Mutating a nanobody against a peptidylprolyl isomerase

We began with a nanobody of 125 residues that had no settled place on its target, a eukaryotic peptidylprolyl isomerase: the modelling could not say with confidence how the two proteins fitted together. All the structures and binding effects here were computed rather than measured, and they may be mistaken.

The target sequence: MWYIEILDAVPADECVTAEAGDFVSVHYRGQILDGMPFDNSYDRGQPIAFKLGSGQVIEGWDQGILGMCIGEKRKLTIPHELGYGEQGIGPIPPKATLIFYTELVDIGGKTKEKKIVRDEL

The starting nanobody: EVQLVESGGGLVEAGGSLRLSCVASGLDFLRYVMAWFRQVPGQEREFVSHIANIFGLTYYADSVKGRFTISRDNAKNAMYLQMNELKPDDTAVYYCAAADLRDYYRLLGGEAAFWGQGTQVTVSS

The two are predicted to dock like this:
């Protein structure tokens, strides 16, 4: 059961889009489907940063964050095949479906100001 | 070439503390679940702890839970193990290990893509 739900959209003309190879900064809350939360970046006060599409995060994140606009929020429902699989990891049990609430905070080298400057030209 | 280099081992009295470090080079550190294992001569290698890059996911063997803390500093390509309330049973060679996030399940079977050379921890009674 894989799907992406946009929770807080950004207008298309204001969208600075995350692409494969970008360094993205993402705030998130993660939990097991119908289960316990296992992490929350907001409580730590810092988003996590990684290179999108490079395997630095689980496959469900590499696919689910692709195409997000800066400021967009998404709910990702990630089947275990795109998460931590039949083995699990740490507090995540085998074959767990994961729910992530994500917010794209920033893309390195890309900002809404770059889009705004382009529109002024 | 990938290298994992452990440091921080030594001789300590029971109840004491040590902090182990593992510095990685030649790999994309963020792609790896990092782990500590330990081995007493003549025994099988024993899992101690692992830490994933994302989501702050840590896991500990029951024998060290509450006493040991794993952490990583991705900017320094480093992983650490803070060992408190050390017991003679903690005496072992401690190994740094790395498994790709897509193959991390191999750690559960005691396998990793890369291993360090180990650092000796000796806890005297």

Residues were numbered sequentially along each chain, without an antibody numbering scheme. Each variant was made from the baseline, meaning the best design up to that point, and was compared with it.

Variant 1. Mutating Thr58 to Ile, in the nanobody's CDR2 loop, left predicted binding about the same. The mutation kept a branched side chain while trading a hydroxyl for more hydrocarbon. Neither version could be placed reliably on the target, so there were no contacts to compare, and the starting design remained the baseline.

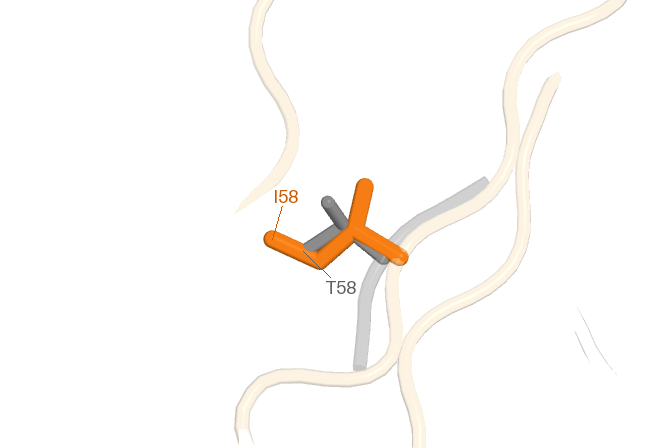
Thr58 to Ile, with the old side chain in gray and the new one in orange; target residues, blue in close-ups, are too distant to appear here. Each close-up shows one of several predicted models, with close polar atoms joined by dashes; the text follows the consensus of the predictions, so the two can differ.

Variant 2. Phe55 to Trp, also in CDR2, was predicted to weaken binding. Tryptophan kept the position aromatic but brought a larger ring system and a polar NH group. With both complexes uncertain, the loss could not be traced to a particular contact, and Phe55 stayed.

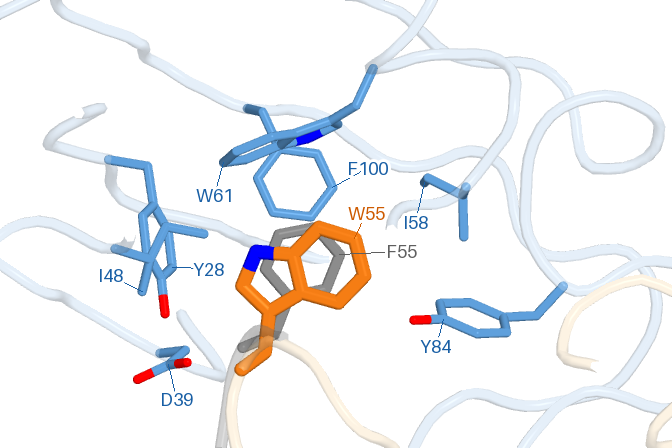
Nanobody Phe55 to Trp, among target residues including Tyr28, Trp61, Tyr84 and Phe100.

Variant 3. In CDR3, Leu108 to Arg made no appreciable difference to predicted binding. A long, positively charged side chain replaced a hydrophobic one, and the nanobody's position remained unresolved. The baseline kept its leucine.

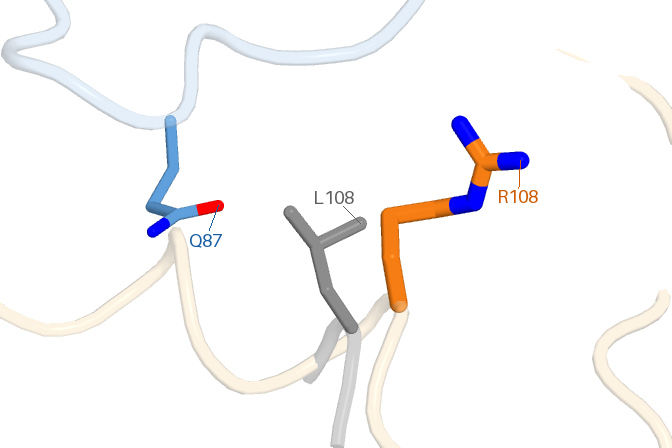
Nanobody Leu108 to Arg, beside target Gln87.

Variant 4. With Phe55 to Ala, predicted binding was weaker. This mutation cut the CDR2 side chain back to a methyl group, again without a dependable structure to interpret. Since both enlarging the ring and removing it had been unfavorable, a reasonable inference was that this position suited something close to phenylalanine in size and shape. The baseline was unchanged.

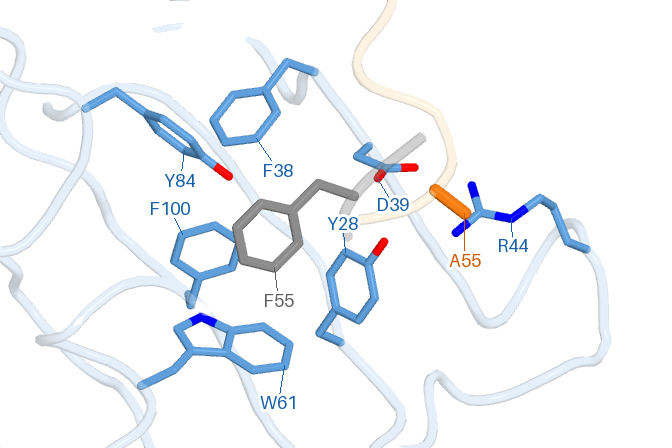
Nanobody Phe55 to Ala, with target residues including Tyr28, Phe38, Asp39 and Trp61.

Variant 5. Val33 to Tyr, in CDR1, was predicted to weaken binding. A compact hydrophobic side chain gave way to a much longer aromatic one. The extra bulk may have been hard to accommodate, but neither complex was defined well enough to show that, and Val33 was retained.

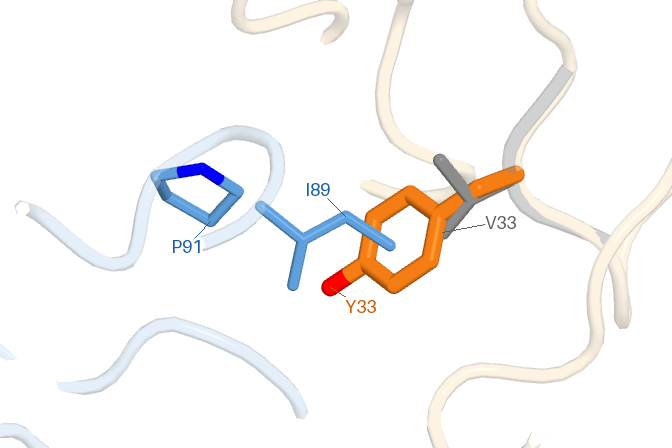
Nanobody Val33 to Tyr near target Ile89 and Pro91, with the old binder laid onto the new pose.

Variant 6. Ile54 to Phe, in CDR2, was predicted to strengthen binding. For the first time the nanobody took up a well-defined position, with the new ring lying against target Ile48, Phe50 and Val57. Those side chains formed a hydrophobic patch, which a broad aromatic ring probably covered better than the smaller, branched isoleucine could. This variant became the baseline.

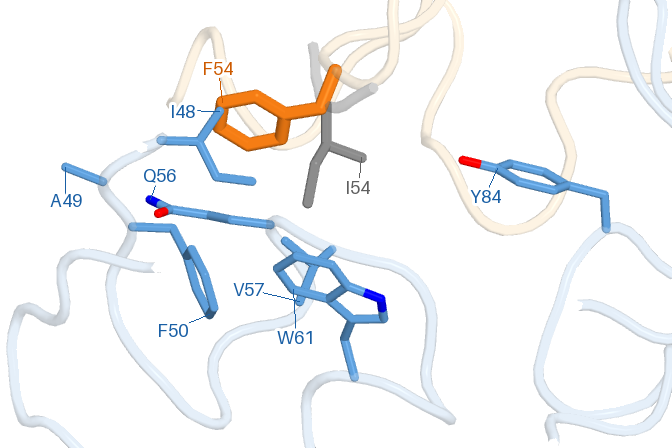
Nanobody Ile54 to Phe, with target residues including Ile48, Phe50 and Val57.

Variant 7. Phe54 to Tyr in CDR2 came together with Tyr105 to Leu in CDR3, and predicted binding was far weaker. In the baseline, Phe54 had covered the hydrophobic patch and Tyr105 had rested against target Gln87; the variant could no longer be placed with confidence. An added hydroxyl may have been costly in the nonpolar patch, or leucine may have been a poor substitute for the CDR3 ring. The two effects could not be separated, and neither mutation was kept.

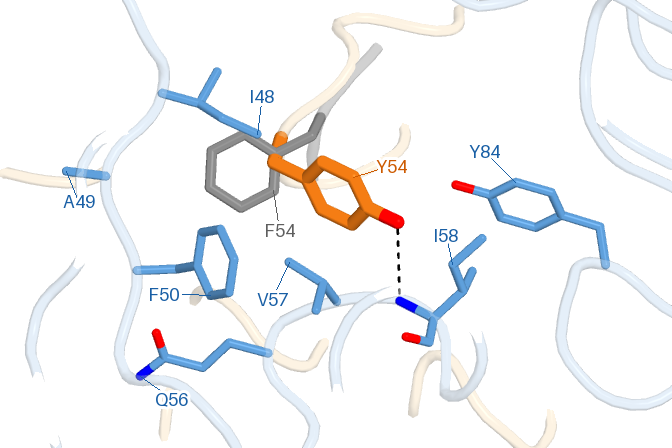
Nanobody Phe54 to Tyr, with target residues including Ile48, Phe50, Gln56 and Val57.

Variant 8. The modelled interface improved with Tyr59 to Thr in CDR2. The tyrosine had simply leaned on target Gly90, whereas the threonine formed a hydrogen bond to that residue's backbone. Glycine has no side chain to shield its backbone, and a hydroxyl on a short side chain was apparently well placed to reach this part of the target loop. Thr59 joined Phe54 in the baseline.

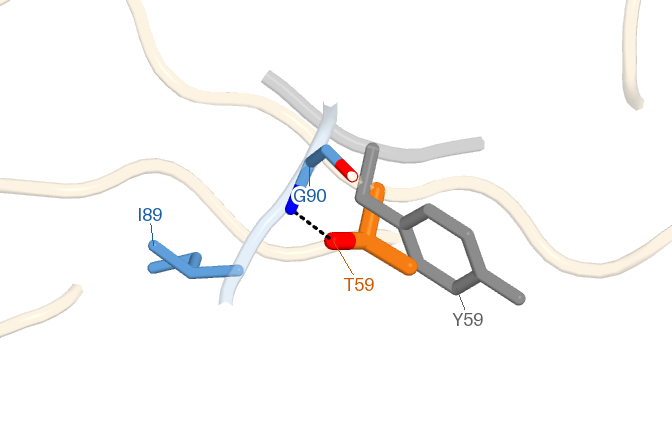
Nanobody Tyr59 to Thr, next to target Ile89 and Gly90.

Variant 9. Leu30 to Pro in CDR1, combined with Asn53 to Phe in CDR2, made the modelled interface deteriorate sharply. Both original residues had engaged target Gln56, the leucine by nestling against it and the asparagine by hydrogen bonding to its backbone. Afterward, no reliable arrangement remained. A phenylalanine side chain cannot make that bond, and proline restricts the shape of a loop, so either mutation or both could have been responsible. Both were discarded.

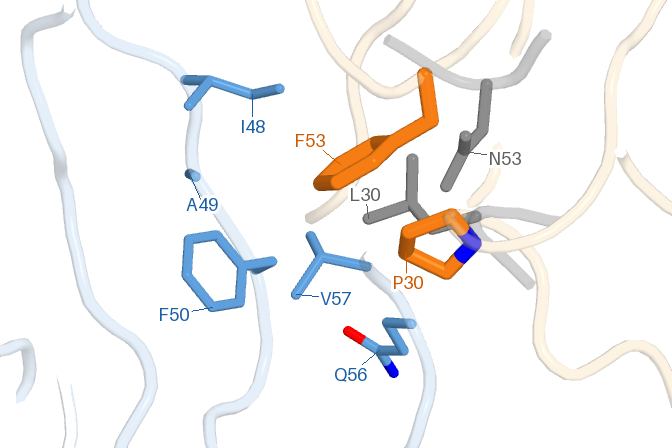
Nanobody Leu30 to Pro and Asn53 to Phe, with target residues including Phe50, Gln56 and Val57.

Variant 10. Arg31 to Tyr, in CDR1, was predicted to weaken binding greatly. The arginine had lain along target Gln56 and made a hydrogen bond to the backbone of target Ser54. With tyrosine, the placement of the whole nanobody became uncertain. A rigid ring presumably could not reproduce the reach and hydrogen bonding of the flexible arginine, which stayed in the baseline.

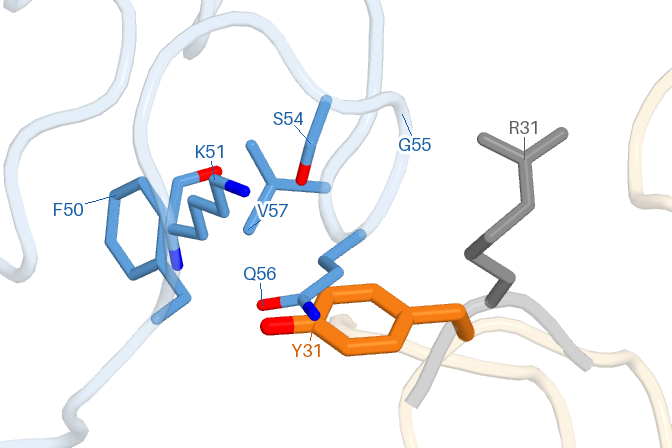
Nanobody Arg31 to Tyr near target Ser54, Gly55 and Gln56, with the variant laid onto the earlier design's pose.

Variant 11. After Asp28 to His in CDR1 and Thr58 to Met in CDR2, predicted binding was much weaker. Asp28 had sat against target Gln56 and hydrogen bonded to it, while Thr58 had only grazed target Gly90 and Pro91. The variant had no trustworthy orientation. Losing the aspartate's hydrogen bond was one plausible cause, but neither mutation was tested alone, and the longer methionine could also have interfered. The baseline stood.

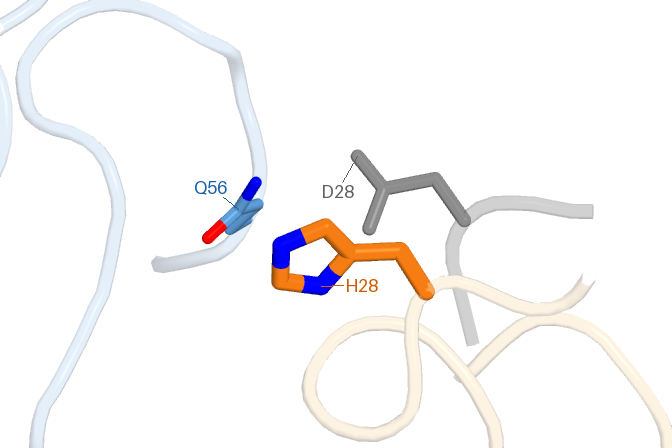
Nanobody Asp28 to His, beside target Gln56.

Variant 12. Val33 to Trp, in CDR1, caused a large deterioration in the modelled interface. The valine had made a hydrophobic contact with target Ile89, and with tryptophan the complex lost its defined arrangement. Tyrosine had also been unfavorable here in the starting design, so the two results suggested little room for a large aromatic ring. Val33 was kept again.

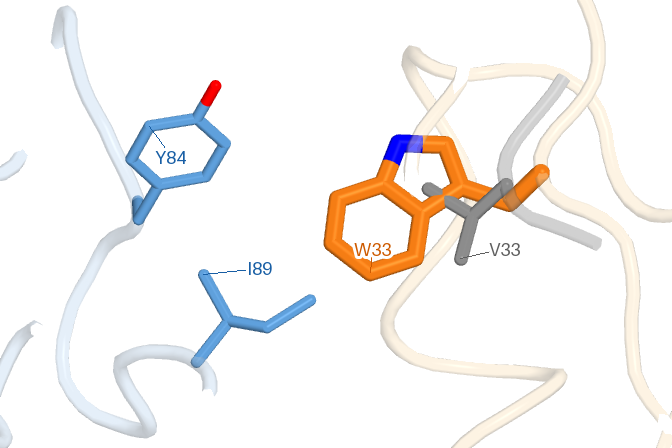
Nanobody Val33 to Trp, with target Tyr84 and Ile89.

Variant 13. Pairing Leu30 to Tyr in CDR1 with Leu108 to Ile in CDR3 left predicted binding far weaker. Leu30 had pressed against target Gln56, and Leu108 had just brushed target Gln87; the new complex was too uncertain to read. Crowding by the tyrosine was possible, although isoleucine's different branching might also have disturbed CDR3. The pair did not isolate either effect and was dropped.

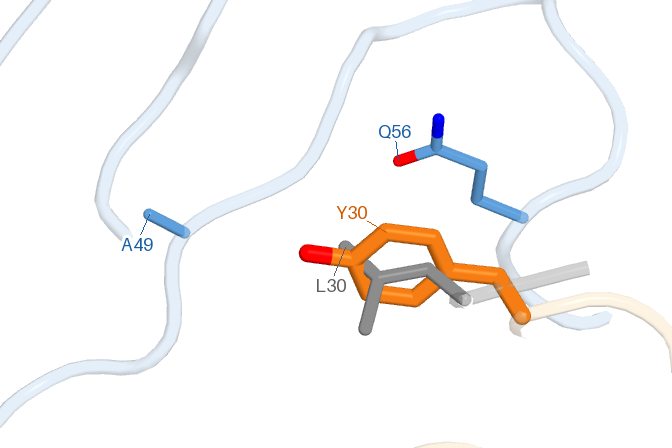
Nanobody Leu30 to Tyr, with target Ala49 and Gln56.

Variant 14. Leu108 to Arg and Ala113 to Asp, both in CDR3, were together predicted to strengthen binding. Where leucine had hardly reached target Gln87, arginine settled against it, and the backbone of nanobody Tyr105 gained a hydrogen bond to the same glutamine. Position 113 had no consistent contact with the target before or after. A long polar side chain plausibly suited the glutamine, but Arg108 alone had made no clear difference in the starting design. It may have needed an established interface, or Asp113 may have helped indirectly by shaping the loop. Both mutations entered the baseline.

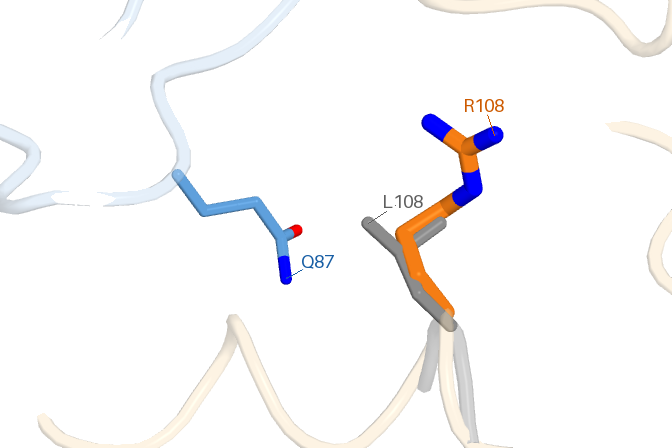
Nanobody Leu108 to Arg, shown with target Gln87.

Variant 15. With Leu30 to Ile in CDR1, predicted binding was weaker. Isoleucine still lay against target Gln56, as leucine had, and elsewhere nanobody Arg102 even gained a salt bridge to target Glu59. The contacts therefore did not explain the loss. Leu30 was retained.

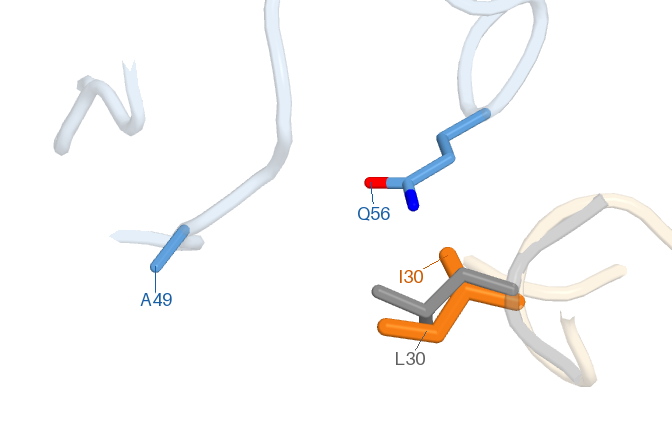
Nanobody Leu30 to Ile, with target Ala49 and Gln56.

The best design overall was variant 14, which carried Ile54 to Phe, Tyr59 to Thr, Leu108 to Arg and Ala113 to Asp. Its predicted binding was far stronger than that of the starting design, and its interface was modelled with confidence.

The final nanobody: EVQLVESGGGLVEAGGSLRLSCVASGLDFLRYVMAWFRQVPGQEREFVSHIANFFGLTTYADSVKGRFTISRDNAKNAMYLQMNELKPDDTAVYYCAAADLRDYYRLRGGEADFWGQGTQVTVSS

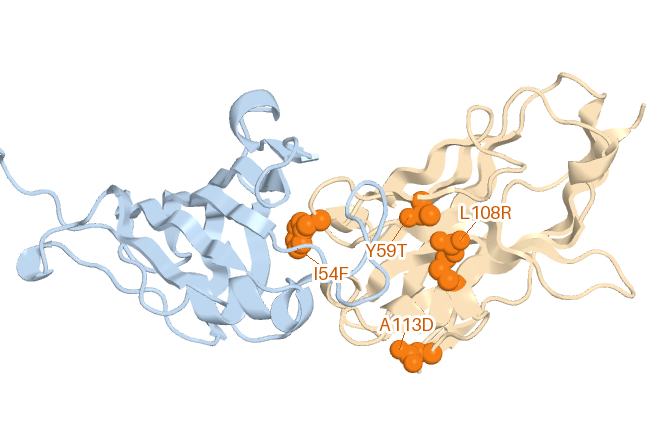
The final complex, with the target in pale blue, the nanobody in pale orange and the side chains that differ from the start as orange spheres.

So what did this target want from a binder? In CDR2, the predictions favored hydrophobic side chains of particular shapes. Nanobody Phe54 covered target Ile48, Phe50 and Val57, while nanobody Phe55 sat in a largely aromatic pocket that included target Tyr28, Trp61, Tyr84 and Phe100. Nanobody Leu57 extended this surface to target Phe38, Ile89, Pro91 and Ile92, and nanobody His50 also met that Ile89.

Around this core, the predictions favored polar side chains able to reach the target's backbone. Nanobody Arg31, Asn53 and Thr59 bonded to it at Ser54, Gln56 and Gly90, respectively, and nanobody Asp28, Leu30 and Arg31 gathered around that same glutamine. In CDR3, Tyr105 and Arg108 engaged target Gln87. That loop also supplied contacts that were never tested by mutation: Leu101 lay against target Val57 and Ile58, Arg102 formed a salt bridge with target Asp62, and Tyr104 bonded to the target backbone at Tyr84 and Gly88.

The predictions argued against large aromatics at nanobody position 33, alanine or tryptophan at 55, tyrosine at 31, and even the modest change to isoleucine at 30. Replacing nanobody Asp28, Asn53, Phe54 or Tyr105 also looked risky, though that evidence came only from paired mutations. What they favored overall was a pair of phenylalanines on the target's hydrophobic surface, bordered by polar side chains of suitable length to hydrogen bond with its loops.